Q: What surface of the target does the binder cover?

A: The target is a WYL domain-containing protein from Pseudomonadota, possibly just one domain of it. The binder, a nanobody, covers a stretch of beta strands and adjoining loops, where hydrophobic side chains lie among acidic and basic ones. The structures and every effect on binding described here are computed predictions, not measurements.

Q: The target sequence is: MWSDEQKFEVVIKVTNVVAEYFQRRDLIVGQVIEKELIDGGLIISSKVSHKNEILPVVQYWLPHLRIISPENLQQELEAKMKKYLGI

The starting nanobody, numbered sequentially along its chain, is: QVQLVESGGGLVQAGGSLRLSCAASGSIDSDNRMGWYRQAPGKQRELVAAITTRGRIIYADSVKGRFTISRDNAKNTVYLQMNSLKPGDTAVYYCNLMDFTDTDVVTYWGQGTQVTVSS

Backbone model:
């Protein structure tokens, strides 16, 4: 029997513009709403085995999702965008 | 501004126990999450355990049943009781605070405390 993959937590801020979609159903695997912000935004978390379980969702909903943790995933995303824009 | 001070790390033999503490000082919102992440050399930082001011607790699967997180809300202090330690628990353990403001989340990190589990 092989061991299971290690999972890590991702914490994401969702703006109020799209929050209703995340409240209506789980758009991220194992989605947990940690906090409903007063402006209508959300802080959500998920446990994933690989960044490819989360980054496509964050990219689809840009600019309304921001990765709070791990910080290196947000930095990776920002670096790709800067390279694309030439800045 | 918020500052986090960790204590309780060290060297322990496999099967042993350690208790980590982290005290938060400064202006902290009444709704927040405190917890522990760890990072071993060459690996990404991973969540170990977290506890919210409302009492919701999260554990990594690898530590369930061995580690216990608790907090003293009056002291803004979080504790991690680490039992049945294994060499694979060797890492730098970082205290984390996620302070939920009205419109955002602000994260704070401690400087880290080394935990080394010898076989």
């Amino acid at each position: 029997m092989w061991s299971d993959e290690q999972k890590f937590e991702v914490v994401i801020k969702v703006t109020n513009v799209v929050a209703e979609y995340f409240q209506r159903r789980d758009l991220i695997v194992g989605q947990v709403i940690e906090k409903e912000l007063i402006d209508g935004g959300l802080i959500i978390s998920s446990k994933v085995s690989h960044k490819n379980e989360i980054l496509p969702v964050v990219q689809y909903w840009l600019p309304h999702l921001r990765i709070i943790s791990p910080e290196n995933l947000q930095q990776e995303l920002e670096a790709k965008m800067k390279k694309y824009l030439g800045i | 501004q918020v500052q986090l001070v960790e204590s309780g790390g060290g060297l322990v033999q496999a099967g042993g126990s350690l208790r980590l503490s982290c005290a938060a000082s400064g202006s902290i919102d009444s709704d927040n999450r405190m917890g522990w992440y760890r990072q071993a050399p060459g690996k990404q930082r991973e969540l170990v355990a977290a506890i919210t001011t409302r009492g919701r607790i999260i554990y990594a699967d690898s530590v369930k049943g061995r580690f216990t997180i608790s907090r003293d809300n009056a002291k803004n202090t979080v504790y991690l009781q680490m039992n049945s330690l294994k060499p694979g628990d060797t890492a730098v353990y970082y205290c984390n605070l996620m302070d939920f403001t009205d419109t955002d989340v602000v994260t704070y990190w401690g400087q880290g405390t080394q935990v080394t589990v010898s076989s």

How do they meet?

A: In the model, the binder's CDR3 lies against target V11, I38, I43 and I68. Charged residues from the CDR loops pair with target E9, K13, E34, K35 and R66, and the framework also reaches E9.

Q: Can D31N, R56H and D104I together be regarded as beneficial for engaging the target?

A: No, they are predicted to be highly detrimental. In the starting binder, D31 in CDR1 forms a salt bridge with target K35, R56 in CDR2 with E34, and D104 in CDR3 with K13 and R66. The replacements are largely uncharged, and the variant has no reliable placement. Lost charge pairing is a plausible cause, but no single mutation can be blamed.

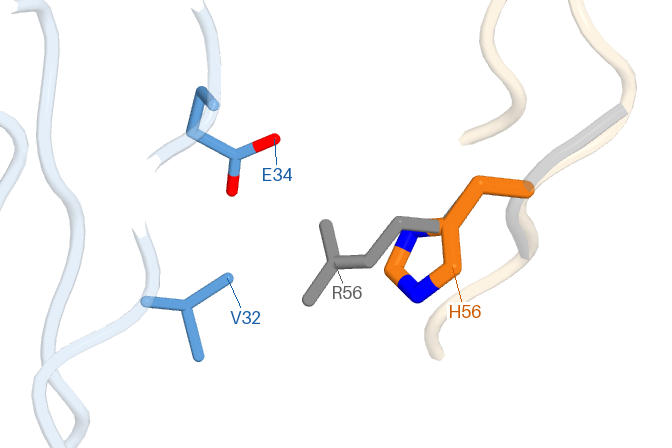
R56H near target V32 and E34, with the variant laid onto the earlier design's pose, the old side chain gray, the new one orange and target residues blue. Here and below, any dashes link polar atoms that lie close in one sampled model; the text counts only contacts that most of the models share.

Q: With R33Y, D102S and V105P, does the binder become less sticky toward the target?

A: Yes, much less sticky in the prediction. Binder R33 in CDR1 pairs with target E9, while in CDR3, D102 has a backbone hydrogen bond to I38 and V105 rests on I43 and I68. Tyrosine removes a charge and proline constrains the loop, either of which might explain why the complex becomes uncertain.

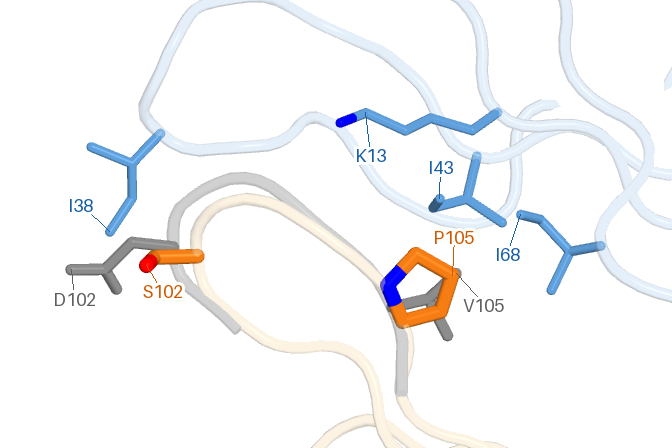
D102S and V105P with target K13, I38, I43 and I68.

Q: Explain briefly how R56K with D102G changes binding.

A: The pair boosts predicted binding, and this variant becomes the best design so far. Binder K56 gives up arginine's salt bridge with target E34 and only grazes V32 and I33. G102 loses the side-chain contact with target I38 but keeps the hydrogen bond, which needs only backbone atoms. The binder also shifts, bringing framework Y37 against target E9 and Q44 against F8. The new seating may be the benefit, though the mutations cannot be credited separately.

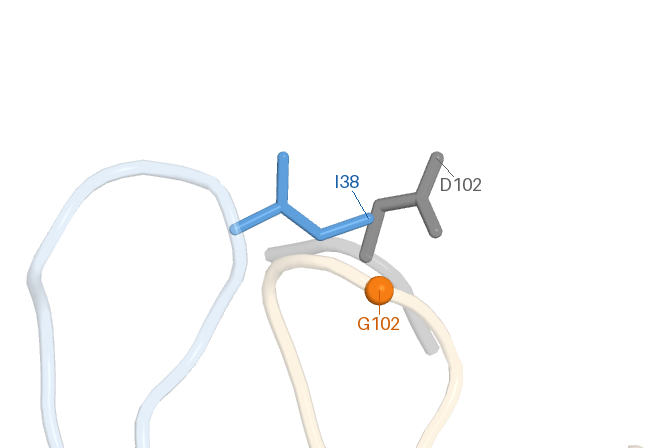
D102G beside target I38.

Q: Say whether F100L with G102L raises binding.

A: It doesn't; predicted binding falls sharply, with no dependable pose. In CDR3, F100 lies against target K35 and I43, and G102 bonds to the I38 backbone. Leucine may be a poor substitute for the flat ring at 100, or may crowd the loop at 102.

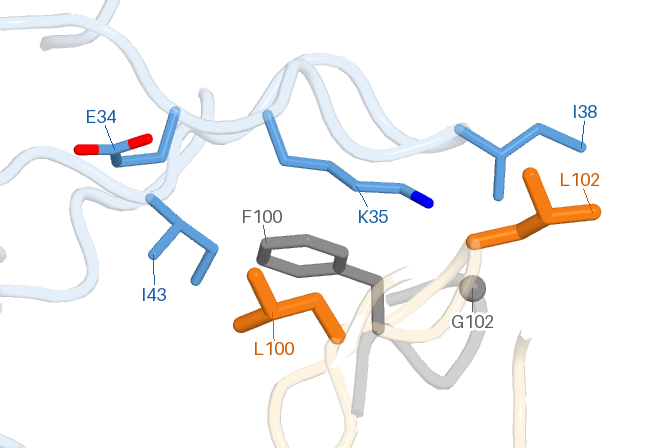
F100L and G102L with target E34, K35, I38 and I43.

Q: Is the combination of R33F, K56I and D104P beneficial?

A: No, it is expected to be very detrimental. In the best design so far, R33 forms salt bridges with target E9 and E34, D104 pairs with K13, and K56 makes only glancing contact. Nonpolar replacements cannot supply those charge pairs, which may be why the binder finds no clear position.

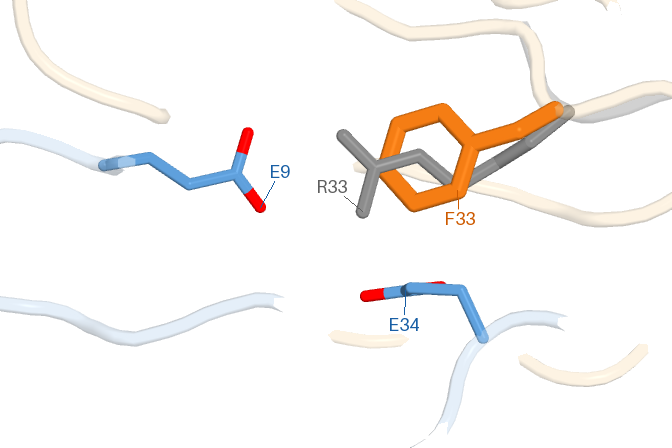
R33F with target E9 and E34, the variant laid onto the earlier design's pose.

Q: Does D31Q alone make the binder less sticky?

A: Yes, far less sticky by the prediction. Binder D31 leans on target K35 and pairs with its positive charge. Glutamine is longer and neutral, and the docking becomes uncertain. The salt bridge seems to matter in this version of the binder.

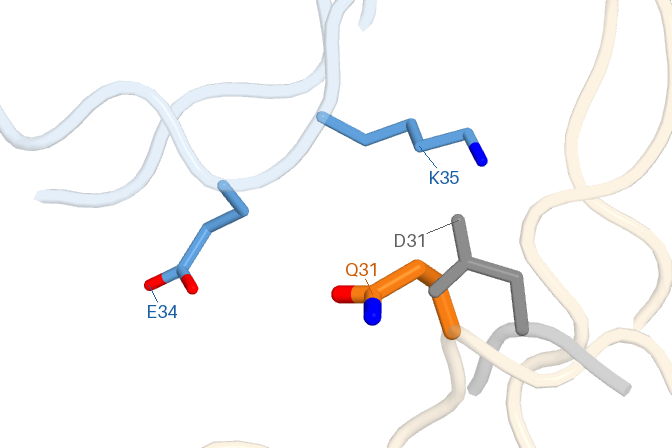
D31Q with target E34 and K35.

Q: How do R33K and F100A change binding?

A: They severely erode modelled binding and leave the pose unresolved. Lysine keeps the charge at binder position 33, but lacks the broad guanidinium group with which arginine engages target E9 and E34. Alanine removes the ring that covers target K35 and I43. Either loss could be responsible.

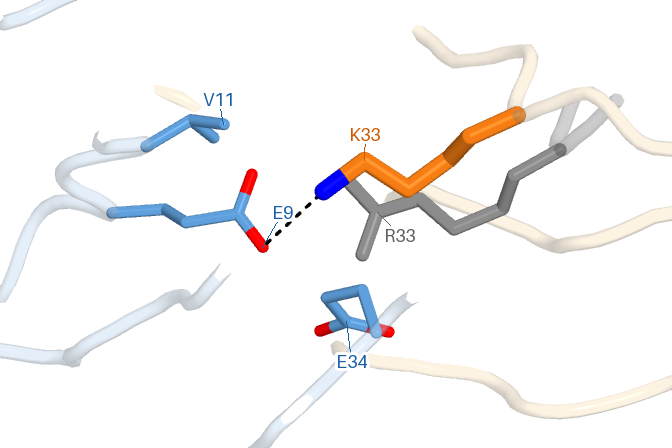
R33K with target E9, V11 and E34.

Q: Do D31N, R33Y and Y59S raise binding?

A: They don't; they lower it greatly in the prediction. Y59 in CDR2 only brushes target K47, whereas D31 and R33 pair with K35, E9 and E34. Neutralizing these CDR1 residues seems the likelier reason that no convincing complex forms.

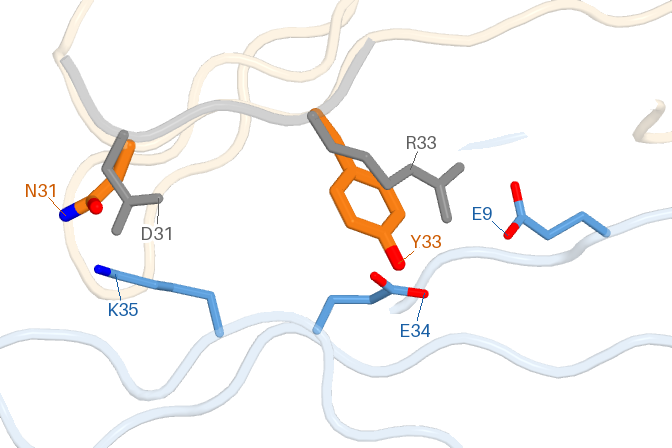
R33Y and D31N with target E9, E34 and K35, the variant laid onto the earlier design's pose.

Q: Can T103M be regarded as beneficial?

A: No, it is computed to be strongly detrimental. T103 in CDR3 sits against target D39 and has a backbone hydrogen bond to K13. Methionine could in principle keep that bond, yet the binder loses its defined position. The long side chain may not fit where the compact, branched threonine does.

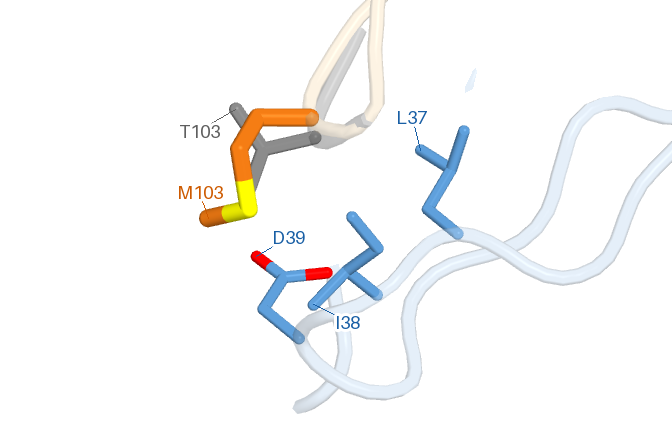
T103M with target L37, I38 and D39.

Q: With D31Y, F100D and D104Y, is the binder less sticky?

A: Yes, it is predicted to be much less sticky, with no trustworthy pose. The tyrosines remove the binder's acidic partners for target K35 and K13. Aspartate at 100 puts a charge where a ring meets hydrophobic target I43. Any of these could contribute.

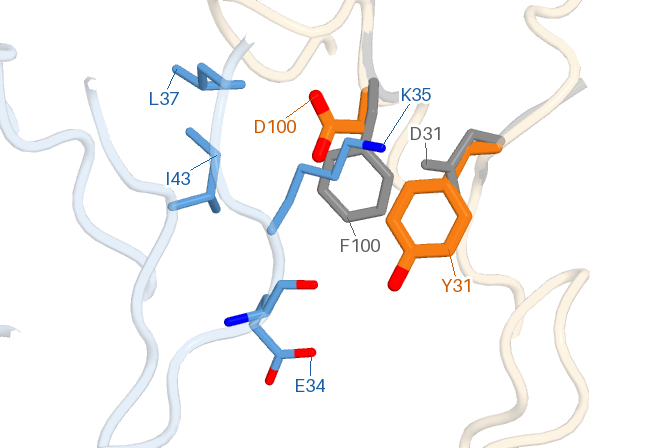
F100D and D31Y with target E34, K35, L37 and I43, the variant laid onto the earlier design's pose.

Q: What do D31Q, I58V and T107I do to binding?

A: They boost predicted binding greatly, making this the best design so far. In CDR3, T107 only skims target I68, whereas isoleucine settles on V11 and I68, a good hydrophobic match. Q31 trades the salt bridge with target K35 for a hydrogen bond, and V58 in CDR2 gives up faint contacts with E34 and K47. Binder F100 now also reaches target E34, and R54 no longer sits near the like charge of K35.

Since D31Q alone is strongly unfavorable, its effect appears to depend on its neighbors in the design. The added packing at 107 is an attractive explanation for the gain, but it is not isolated.

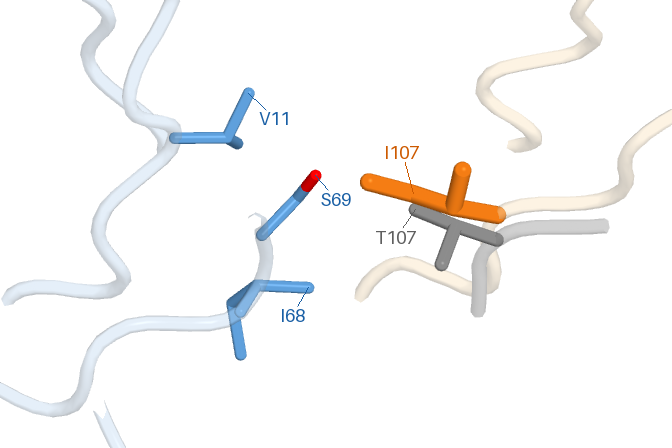
T107I with target V11, I68 and S69.

Q: Say whether R33H raises binding.

A: It doesn't; expected binding drops steeply and the pose is no longer credible. Histidine is shorter than arginine and mostly neutral, so it probably cannot bridge target E9 and E34. As a lone mutation, it points directly to the importance of binder R33.

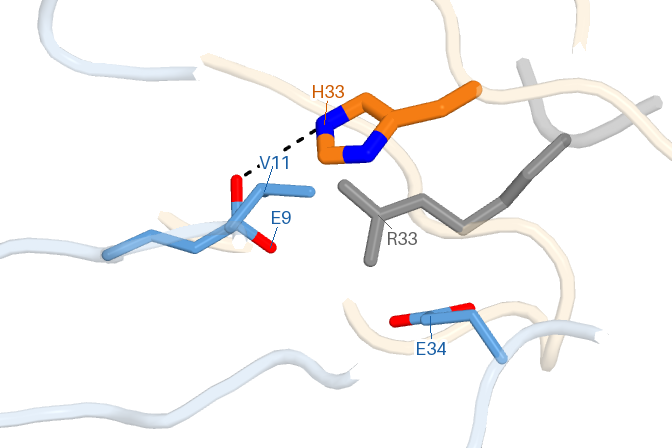
R33H with target E9, V11 and E34.

Q: Are Q31N, V58P and I107S beneficial for engagement?

A: No, the prediction makes them very detrimental, and the placement is doubtful. Asparagine may fall short of target K35, which Q31 reaches, and serine cannot cover V11 and I68 as I107 does. Binder V58 has no lasting target contact, but proline could distort its strand.

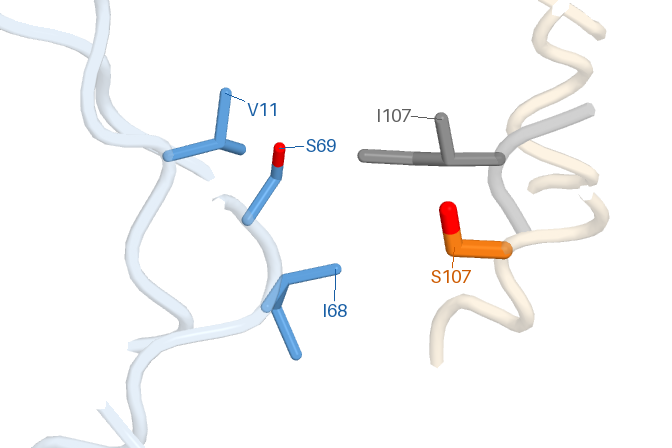
I107S with target V11, I68 and S69.

Q: Does the binder become less sticky with V58I, F100Y and T103V?

A: Yes, far less sticky as modelled, although it still docks. Binder I58 lightly touches target E34 and K47, and V103 keeps threonine's contacts with K13 and D39. Y100 stays on target K35 and I43 but loses E34, as does binder M98. That thinner packing may contribute, but these modest differences do not readily explain so large a drop.

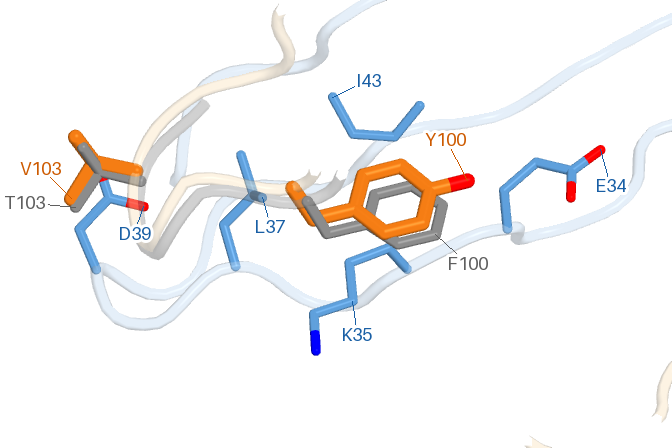
F100Y and T103V with target E34, K35, L37, D39 and I43.

Q: Explain how R33N, F100W and I107S change binding.

A: They badly erode predicted binding, and no firm pose emerges. Asparagine removes the binder's charge facing target E9 and E34. Tryptophan may be too bulky where F100 meets E34, K35 and I43, and serine withdraws hydrophobic contact from V11 and I68. Their separate effects are unknown.

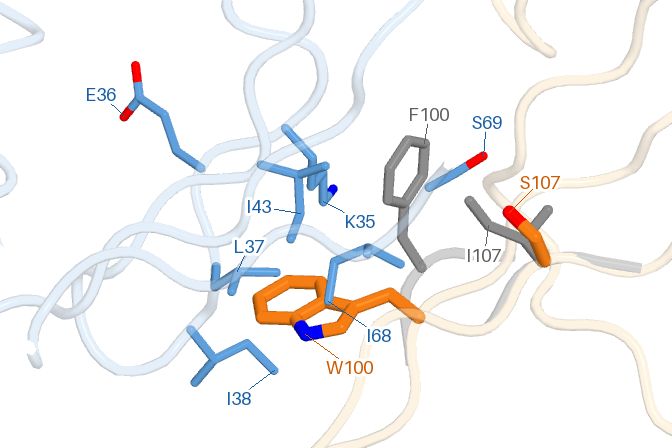
F100W and I107S with target K35, E36, L37, I38, I43, I68 and S69, the variant laid onto the earlier design's pose.

Q: Does V58L with I107T raise binding?

A: It doesn't; computed binding is much lower and the docking unreliable. Binder V58 makes no steady contact, while I107 covers target V11 and I68. The return to a smaller, more polar threonine fits the idea that this patch favors a hydrophobic partner, though leucine at 58 may also play a part.

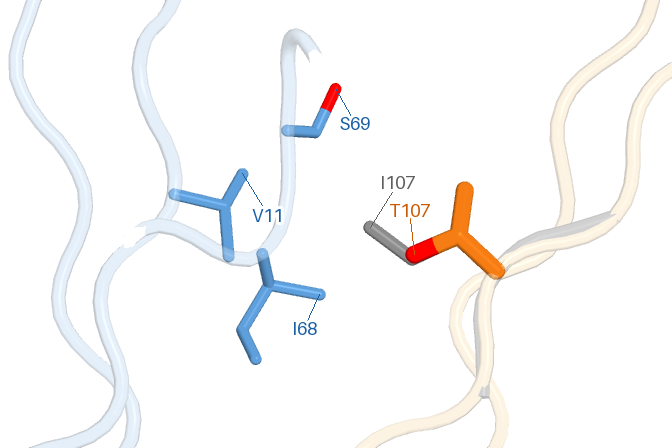
I107T with target V11, I68 and S69, the variant laid onto the earlier design's pose.

Q: Can D29S be regarded as beneficial?

A: Yes, it is predicted to be beneficial, and it is carried into the best design so far. Neither aspartate nor serine at this CDR1 position stays in touch with the target, so the contacts do not explain the gain. An indirect effect on loop shape or charge is possible.

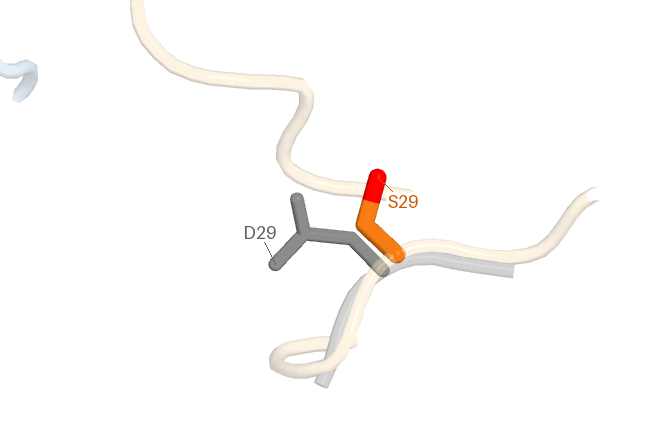
D29S, with no target residue close enough to be drawn.

Q: With Y59F and I107R, does the binder become less sticky?

A: Yes, the prediction is far less sticky, with no settled pose. Binder Y59 has no persistent target contact by now, and phenylalanine removes only its hydroxyl. Arginine at 107 brings a long, charged side chain to hydrophobic target V11 and I68, which seems the likelier problem.

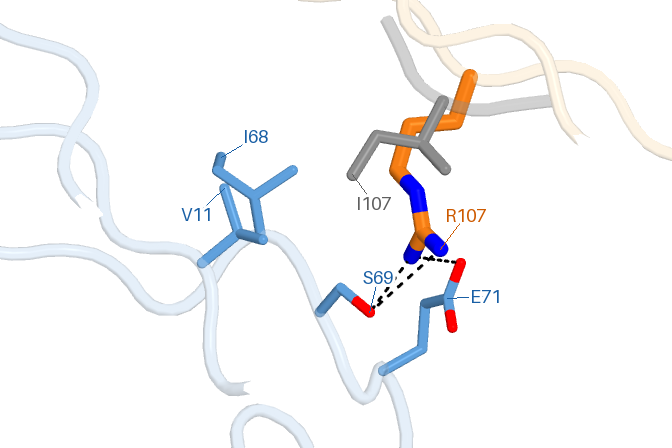
I107R with target V11, I68, S69 and E71.

Q: Which design is best overall?

A: The one carrying D29S, D31Q, R56K, I58V, D102G and T107I. It has a confidently modelled interface and is predicted to bind far better than the start.

Its sequence is: QVQLVESGGGLVQAGGSLRLSCAASGSISSQNRMGWYRQAPGKQRELVAAITTRGKIVYADSVKGRFTISRDNAKNTVYLQMNSLKPGDTAVYYCNLMDFTGTDVVIYWGQGTQVTVSS

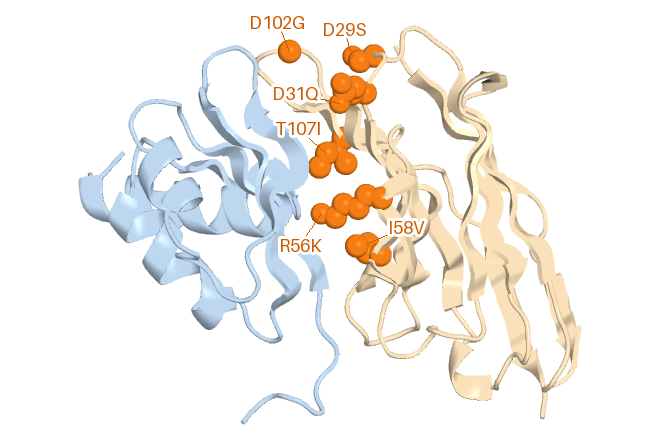
The whole final complex, with the target pale blue, the binder pale orange and side chains that differ from the start as orange spheres.

Q: What does this target want from a binder?

A: The predictions favor arginine at binder position 33, between target E9 and E34, with framework Y37 also engaging E9. They favor a hydrophobic CDR3 face: M98 on target V11 and E34, F100 on E34, K35 and I43, V105 on I43 and I68, and I107 on V11 and I68. Beside it, G102 and T103 make backbone hydrogen bonds to target I38 and K13, and acidic D104 pairs with K13. Framework K43 and Q44 extend the interface to target Q6 and F8.

The clearest things to avoid are histidine at 33, methionine at 103, and neutralizing D31 with glutamine on its own. The predictions also disfavor other replacements of R33, F100 or D104, and polar or charged side chains at 107, though that evidence comes from combined mutations.